Mutational series of a minibinder against a tail terminator protein

The starting design was an 86-residue helical minibinder that lay with its second helix across several strands of the target, a tail terminator protein, and with its first helix alongside. All structures and binding effects described here were computed by a model, and experiments might give different results.

Target sequence: MTTGAFPDSEDVMCDLAELVVGVGKAYNELPPNLADQLPIAWCFKIGGTCDGITDLANLQTNVIAETRTQALGISNRLREVVLDAGGRKIKGVLIDATEEKNGIRLQPAPAPKQPMIVATYQLAFRRQPPR

Starting binder sequence: HMIPKLPPAEAERLRAAYQQANQAVQRLADELQRAAGGDEAKRDGIEEGVAQTRMFVYQIFHAAGSAEEFLREFRARLEQFRRAFQ

The predicted pose of the binder on its target:
Amino acid sequence: MTTGAFPDSEDVMCDLAELVVGVGKAYNELPPNLADQLPIAWCFKIGGTCDGITDLANLQTNVIAETRTQALGISNRLREVVLDAGGRKIKGVLIDATEEKNGIRLQPAPAPKQPMIVATYQLAFRRQPPR
Amino acid sequence: HMIPKLPPAEAERLRAAYQQANQAVQRLADELQRAAGGDEAKRDGIEEGVAQTRMFVYQIFHAAGSAEEFLREFRARLEQFRRAFQ
């Protein structure tokens, strides 16, 4: 029987993104009324490995804003937040380490006139009591 | 002109299908990643496929006229993703 569970990496990344975009503006599933809520962060897990002791989760962050300049500025701030988060707690969850996997870049957004800046990060977790 | 609103019951079915689709993508991705083991190139390809598939799922969610149409398009894309990395 294990002594705790690995955290939900998408939730943790969204919690970090809220420090930059604001409470309620980080999503693991995009809302239908996206235009009314910009800027937002869209975060989802794309991969990772787990050896039973350490869960390494790879997450894509997508910052969507009204302008490219705004999306890039937010992405730069998010990068600093993520890279500083290793060894710290966010909403009671310890993040053992963070790493940038792919740097900040422009990608076509899911809707027109909504520039999107993408980056990829790895978060490392140990098993923890549920929060 | 904007796409007409769906009847409430159909809108709820579509929203539920969208949520289930996103979960199914992650489950398939986890399965494919486990099968890839330590093959880094295959793992990187799967990650790219997850990102592309999540974008597609959102796009068809907004384009679909019914939950049935959404699921048909989604299942076809999910099978394509599975085959690419089987």

Along binder helix 2, Val50, Ala51 and Met55 covered a hydrophobic patch formed by target Trp42, Phe44, Ile46 and Met116. Binder Arg54 lay against target Phe44, formed a salt bridge with target Glu10 and hydrogen-bonded to the backbone of target Asn28. At one end of the helix, binder Arg43 and Glu47 hydrogen-bonded to the target's Gly48 backbone and Asn58, respectively. At the other, binder Tyr58 and His62 met the target loops carrying Leu30, Pro32 and Pro110. Each mutant was made from the best design so far and compared with it, and all mutations were in the binder.

The first mutant carried Q26I in helix 1, where the glutamine had rested against target Lys45. Adding Q26I was predicted to weaken binding, and it was not kept. The isoleucine only grazed the lysine, perhaps because a side chain that branches next to the backbone has less freedom to reach it.

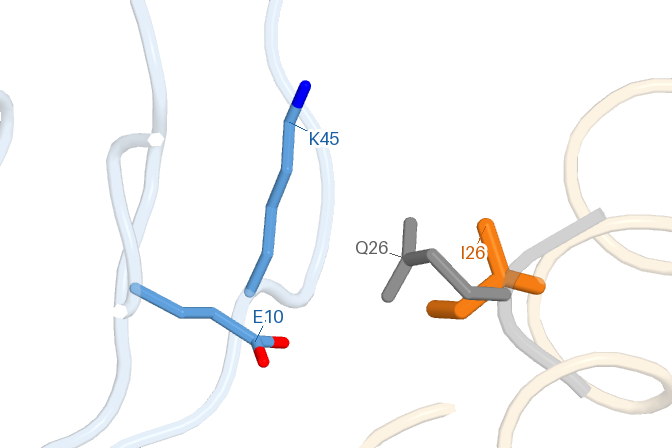
Q26I near target Glu10 and Lys45, with the old side chain in gray, the new one in orange and target residues in blue. Here and below, any dashes link polar atoms that lie close in one sampled model; the text goes by what most predictions agree on, which may be fewer bonds.

Q59I replaced a helix 2 glutamine that lightly touched target Pro110. Against the best design so far, predicted binding was a tie, and the starting design was retained. The isoleucine was similarly peripheral, which may explain why its hydrophobicity gained nothing. Binder His62 lost its contact with target Pro32 at no evident net cost.

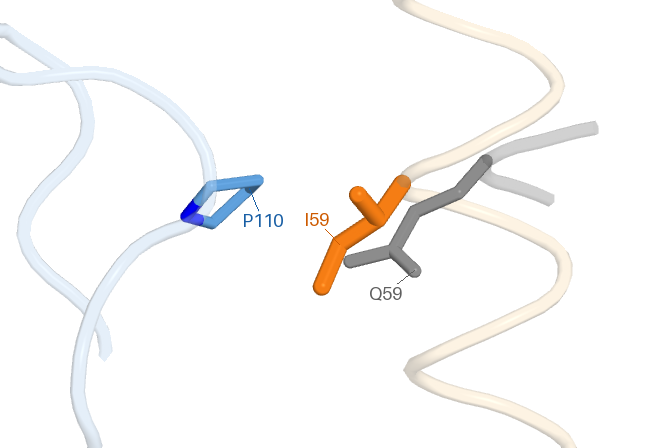
Q59I beside target Pro110.

Q33H+E47L+R54L changed both helices. Binder Gln33 had skimmed target Ile46 and Gly47, binder Glu47 had lain against both while bonding to target Asn58, and binder Arg54 had engaged target Glu10, Asn28 and Phe44. The computed verdict was much worse binding, and the mutant was dropped. It could not be placed reliably on the target. The leucines could not have made the original polar bonds, a plausible cause, although the individual mutations were not separated.

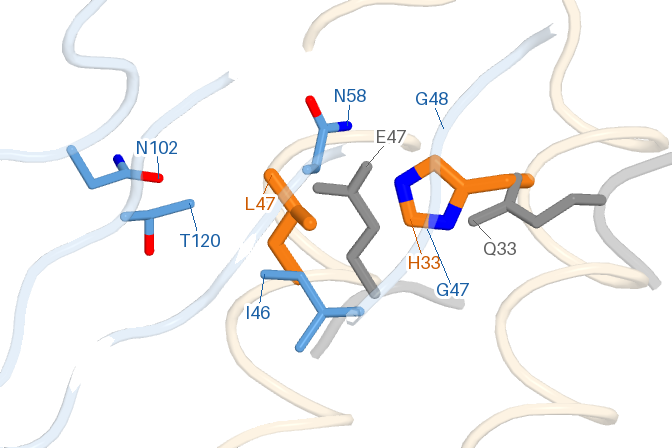
E47L and Q33H near target Ile46, Gly47, Gly48 and Asn58.

R54E reversed the charge of the arginine that paired with target Glu10, bonded to the target Asn28 backbone and leaned on target Phe44. Introducing it gave a large decline in predicted binding, and it was rejected. No dependable bound structure emerged. Glutamate cannot donate the arginine's hydrogen bond and would probably be repelled by target Glu10.

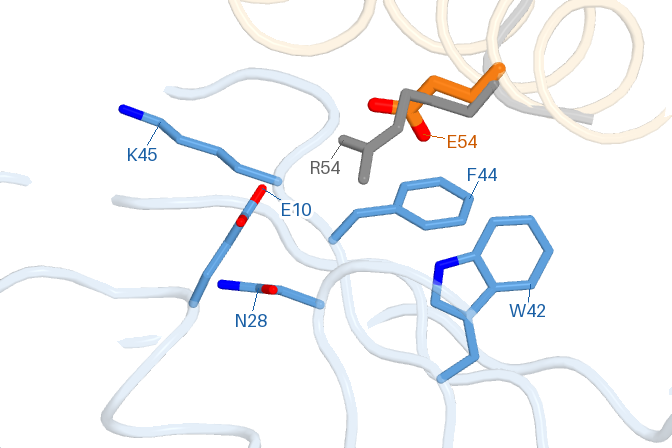
R54E laid onto the earlier design's pose, with target Glu10, Asn28, Trp42, Phe44 and Lys45.

V50M+A51H+H62Y enlarged helix 2 residues that had contacted target Ile46, Phe44 and Pro32, respectively. Adding these mutations was expected to make binding far weaker, and none was carried forward. The binder's position became uncertain. Crowding, or a polar histidine over the hydrophobic patch, could have contributed, but no single mutation could be blamed.

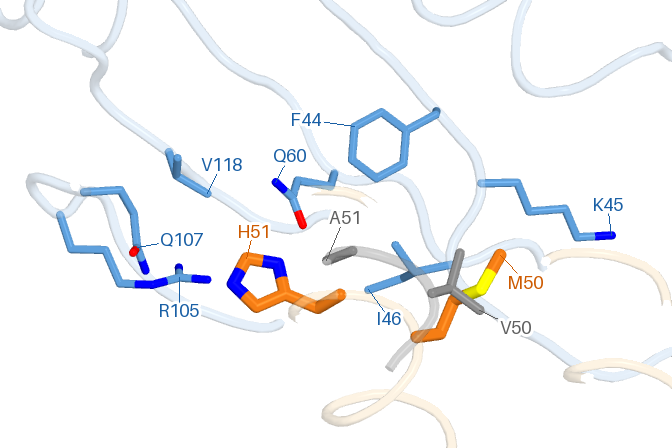
A51H and V50M near target Phe44, Ile46, Gln60 and Gln107.

A51F put an aromatic ring in place of the small helix 2 alanine that touched target Phe44. Compared with the best design so far, the predicted advantage went to the mutant, and A51F was carried forward. The phenylalanine kept the contact with target Phe44 and also reached target Gln60, Gln107 and Met116, suggesting that it filled space the alanine had left empty. Elsewhere, binder Gln33 gained a hydrogen bond to the target Ile46 backbone and settled against target Gly47. Binder Val50 now met target Phe44, while binder Glu47 lost its packing against target Asn58 but kept the hydrogen bond.

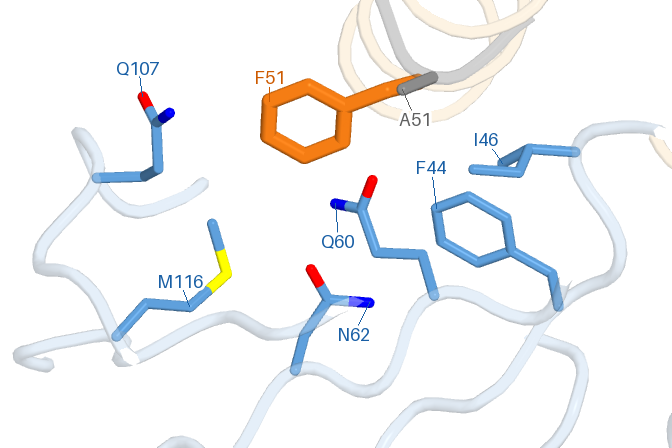
A51F among target Phe44, Ile46, Gln60, Asn62, Gln107 and Met116.

The next mutant carried Y18W+R43Y+E47T. Binder Tyr18 had lain against target Glu29 and bonded to the target Leu30 backbone, binder Arg43 had brushed target Thr49, and binder Glu47 had covered target Ile46 and Gly47 while bonding to target Asn58. The prediction was much worse binding, so the set was discarded. The model found no convincing arrangement for the complex. Threonine may have been too short to replace the glutamate, or the new rings may have fitted poorly.

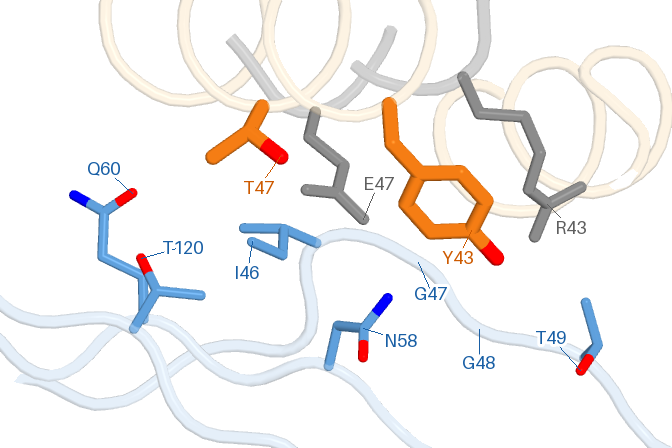
E47T and R43Y near target Ile46, Gly47, Thr49 and Asn58.

F51E+R54W+Q59K altered helix 2. Binder Phe51 had sat among target Phe44, Gln60, Gln107 and Met116. Binder Arg54 had lain on target Trp42 and Phe44 while bonding to the target Asn28 backbone, and binder Gln59 had grazed target Pro110. Introducing the set produced a steep fall in modelled binding, and it was not kept. The bound geometry was unresolved. Burying a charge on the hydrophobic patch and losing the arginine were both plausible causes.

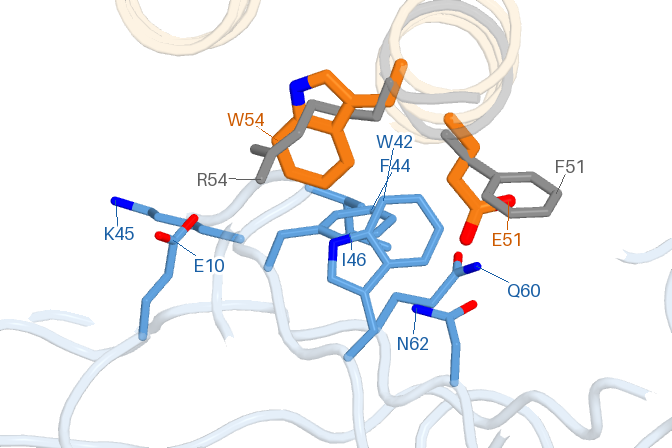
R54W and F51E laid onto the earlier design's pose, near target Glu10, Trp42, Phe44 and Gln60.

D30T+R54W+Y58L combined the same arginine replacement with changes to binder Asp30, which just reached target Lys45, and binder Tyr58, which rested against target Leu30 and Pro110. Adding these mutations was predicted to weaken binding greatly, and they were rejected. Again no trustworthy placement was obtained. The recurrence of R54W cast suspicion on it, although it was never tested alone, and leucine might also have failed to span the loops that the tyrosine bridged.

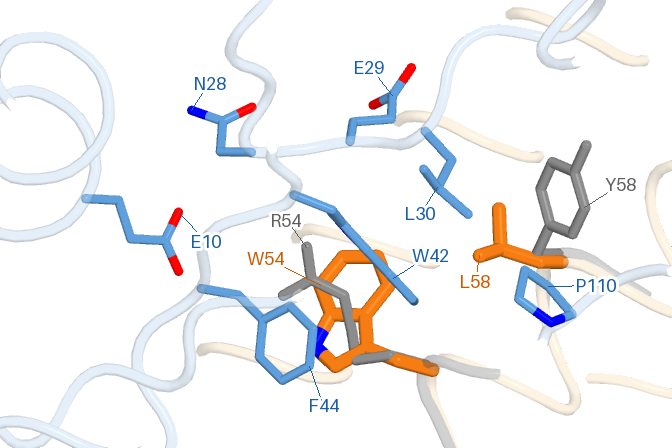
R54W and Y58L laid onto the earlier design's pose, near target Asn28, Leu30, Trp42, Phe44 and Pro110.

Q19M exchanged a helix 1 glutamine lying against target Glu29 for a nonpolar residue of similar length. In this comparison, the best design so far held a large predicted advantage and was retained. The methionine made no lasting contact with the target. The hydrogen bonds from binder Tyr18 and Gln33 to the target backbone also disappeared, as did the contact between binder Val50 and target Phe44. A polar neighbor for target Glu29 may help to seat helix 1 as a whole.

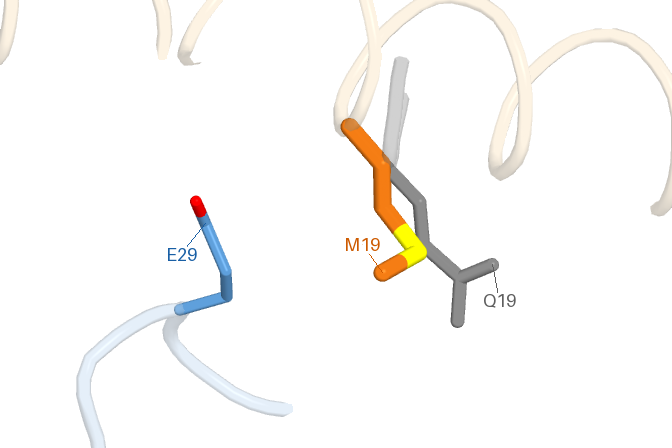
Q19M beside target Glu29.

Q33T shortened the helix 1 residue that bonded to the target Ile46 backbone and lay on target Gly47. The model's call was worse binding, and the glutamine stayed. Threonine made only glancing contact with target Gly47 and Gly48. Glycines offer no side chain to meet, so the binder probably needed a longer residue to reach this stretch of strand.

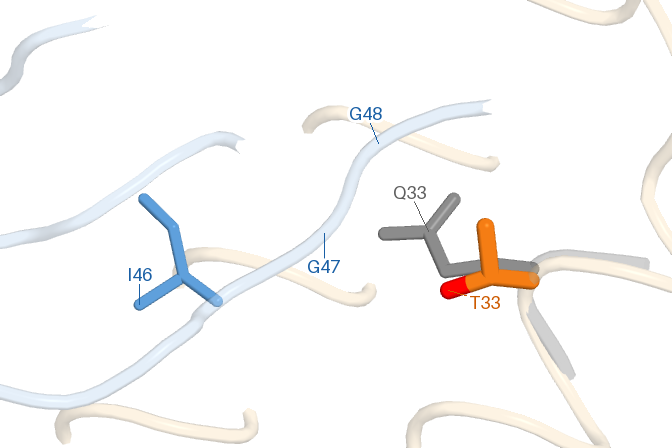
Q33T beside target Ile46, Gly47 and Gly48.

V50W+F61M+H62Y involved binder Val50, which sat on target Phe44 and Ile46, and binder Phe61 and His62, which both met target Pro32, the histidine also bonding to its backbone. Introducing these mutations brought a large decline in computed binding, and they were set aside. The mutant had no well-defined position on the target. Tryptophan may have been too bulky for the valine's site, but the changes beside the proline could equally have mattered.

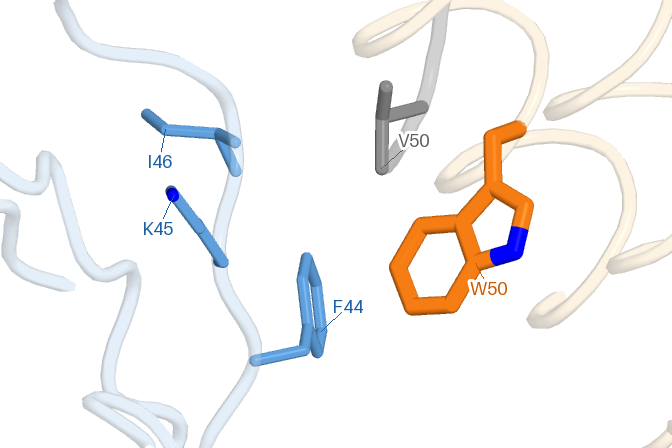
V50W near target Phe44, Lys45 and Ile46.

H62T placed a smaller residue where the histidine had pressed against target Pro32 and bonded to its backbone. Adding H62T was predicted to make binding much tighter, and it joined A51F in the best design so far. The threonine scarcely touched the proline, but binder Tyr58 gained a hydrogen bond to the backbone of target Pro31. Removing the ring may have let this target loop settle more favorably against helix 2, outweighing the direct contacts that were given up.

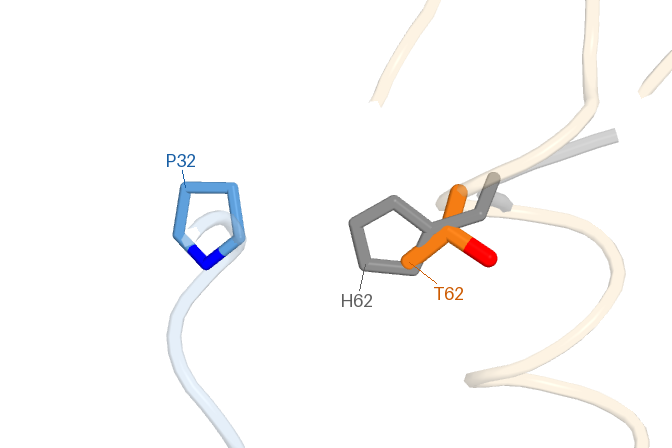
H62T beside target Pro32.

Q19R placed a positive charge where the glutamine had lain against target Glu29. The mutant tied with the best design so far in predicted binding and was not adopted. Arginine preserved the contact that methionine had lost. This suggested that a long, polar side chain suited the site, with no further benefit from an opposing charge.

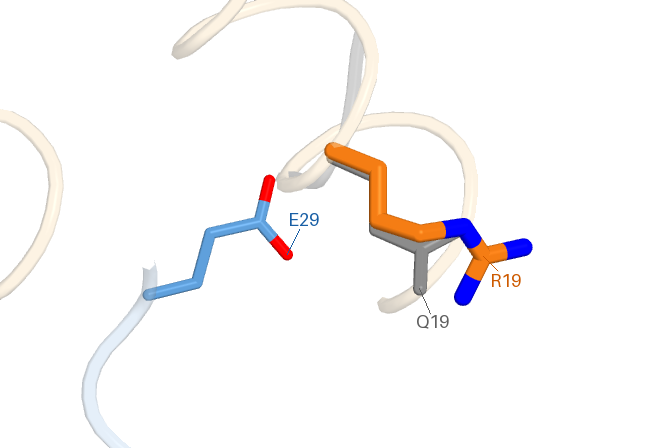
Q19R beside target Glu29.

H1S+P4D+Q23R changed two residues in the binder's N-terminal loop and one in helix 1, none of which had been in steady contact with the target. The computed verdict was better binding, and all three were carried forward. Binder Ser1 now rested on target Pro32 and binder Asp4 brushed target Asn33, whereas binder Arg23 found no consistent partner. Closer engagement of the N terminus with the target loop was a possible explanation, but the gain could not be assigned to any one mutation.

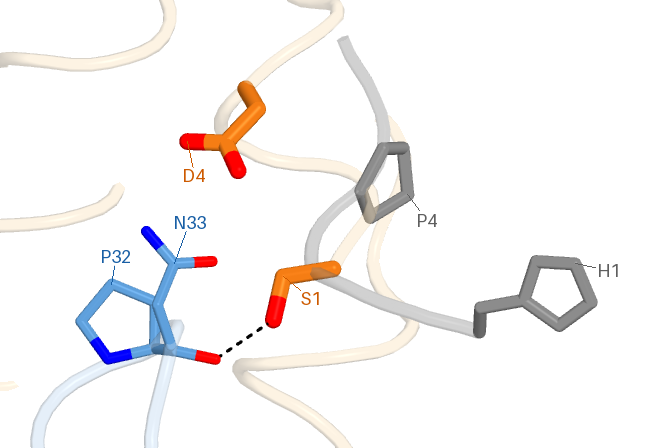
H1S and P4D near target Pro32 and Asn33, with the old binder laid onto the new pose.

E40Q removed a negative charge from a helix 2 position with no regular target contact. Introducing it produced no appreciable shift in predicted binding, and it was left out. The glutamine likewise stayed clear of the target, so the position was probably too remote for this change to matter.

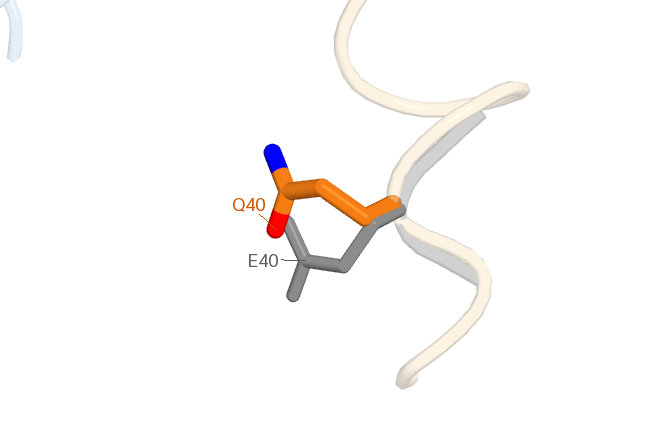
E40Q, with no target residue close enough to be drawn.

Q26L replaced a helix 1 glutamine that by now only skirted target Glu10 and Lys45. Adding Q26L was expected to leave binding about the same, and it was not retained. The leucine lay against target Lys45, and binder Arg54 regained its salt bridge with target Glu10, but binder Gln33 lost its bond to the target Ile46 backbone. These changes may have offset one another. The contrast with Q26I pointed to shape more than polarity, although the two were tested in different backgrounds.

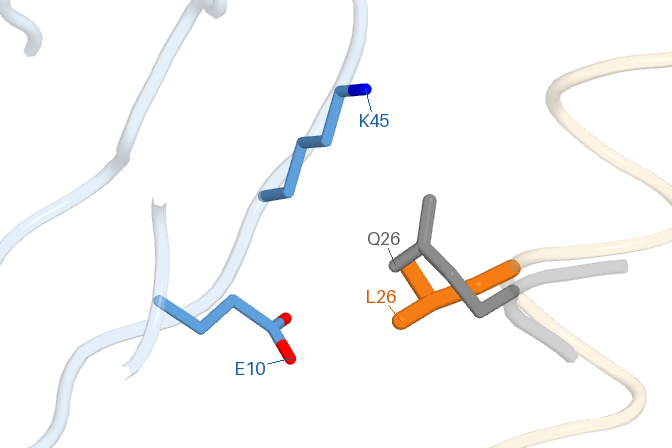
Q26L near target Glu10 and Lys45.

R54V shortened the residue that bonded to the target Asn28 backbone and lay across target Trp42 and Phe44. Here the predicted advantage went to the best design so far, which kept its arginine. Valine still touched both aromatic rings but could not make the hydrogen bond. Bonds from binder Asn22 to target Glu29, binder Gln33 to the target Ile46 backbone and binder Gln59 to the target Pro110 backbone were also lost. The arginine's polar tip therefore seemed to help position the binder in a way that hydrophobic contact alone did not.

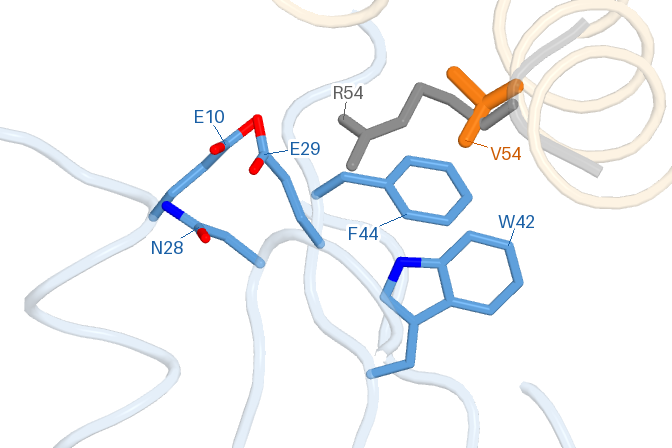
R54V among target Glu10, Asn28, Glu29, Trp42 and Phe44.

Q33L+T62V+A84R changed one residue in each helix. Binder Gln33 had bonded to the target Ile46 backbone and covered target Gly47, binder Thr62 had grazed target Pro32, and binder Ala84 had lacked a stable partner. The call was no real difference in predicted binding, and the set was not adopted. Leucine lost the hydrogen bond but stayed against target Gly47, valine touched the proline as lightly as threonine had, and the arginine remained outside the interface. Unless opposing effects cancelled, reach at binder position 33 and small size at binder position 62 mattered more than hydrogen bonding.

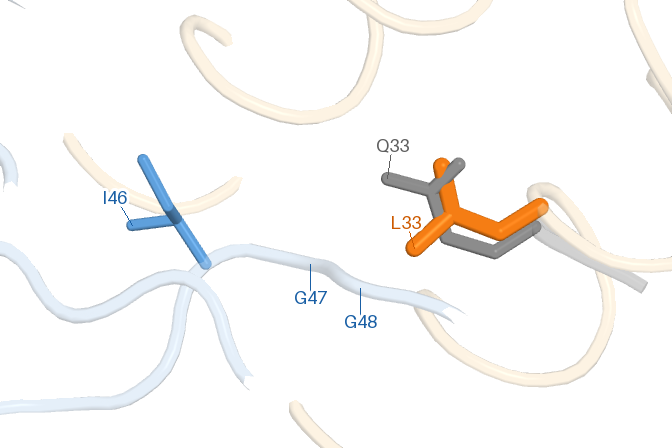
Q33L beside target Ile46, Gly47 and Gly48.

The best design overall carried H1S+P4D+Q23R+A51F+H62T. It was predicted to bind far better than the starting design, and its interface was modelled with confidence.

Final binder sequence: SMIDKLPPAEAERLRAAYQQANRAVQRLADELQRAAGGDEAKRDGIEEGVFQTRMFVYQIFTAAGSAEEFLREFRARLEQFRRAFQ

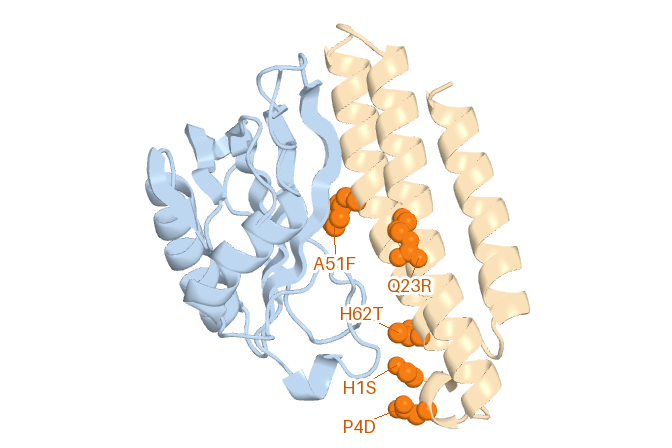
The final complex, with the target in pale blue, the binder in pale orange and the side chains that differ from the start as orange spheres.

Taken together, the predictions favored a binder helix that covered the target's hydrophobic strands and made hydrogen bonds around their edges. At the center, they favored phenylalanine over alanine at binder position 51, facing target Phe44 and Met116, and arginine at binder position 54, combining contact with target Trp42 and Phe44 with a bond to the target Asn28 backbone. Binder Val50 and Met55 completed the hydrophobic face, binder Arg43 and Glu47 supplied polar bonds at one end, and binder Tyr18, Tyr58 and Phe61 met the target loops at the other. These supporting residues were changed only in combination or not at all, so their individual requirements remained uncertain.

Around this center, the predictions favored glutamine or arginine at binder position 19, a side chain long enough to reach target Gly47 at binder position 33, and especially a small residue such as threonine at binder position 62, beside target Pro32. H1S+P4D+Q23R was favored as a group, while the changes tried at binder positions 40, 59 and 84 appeared to be tolerated. The binder substitutions to avoid were an acidic or short hydrophobic residue at 54, methionine at 19, isoleucine at 26 and threonine at 33. Every combined mutant that altered binder position 47, 50, 51 or 54 was also predicted to bind far worse.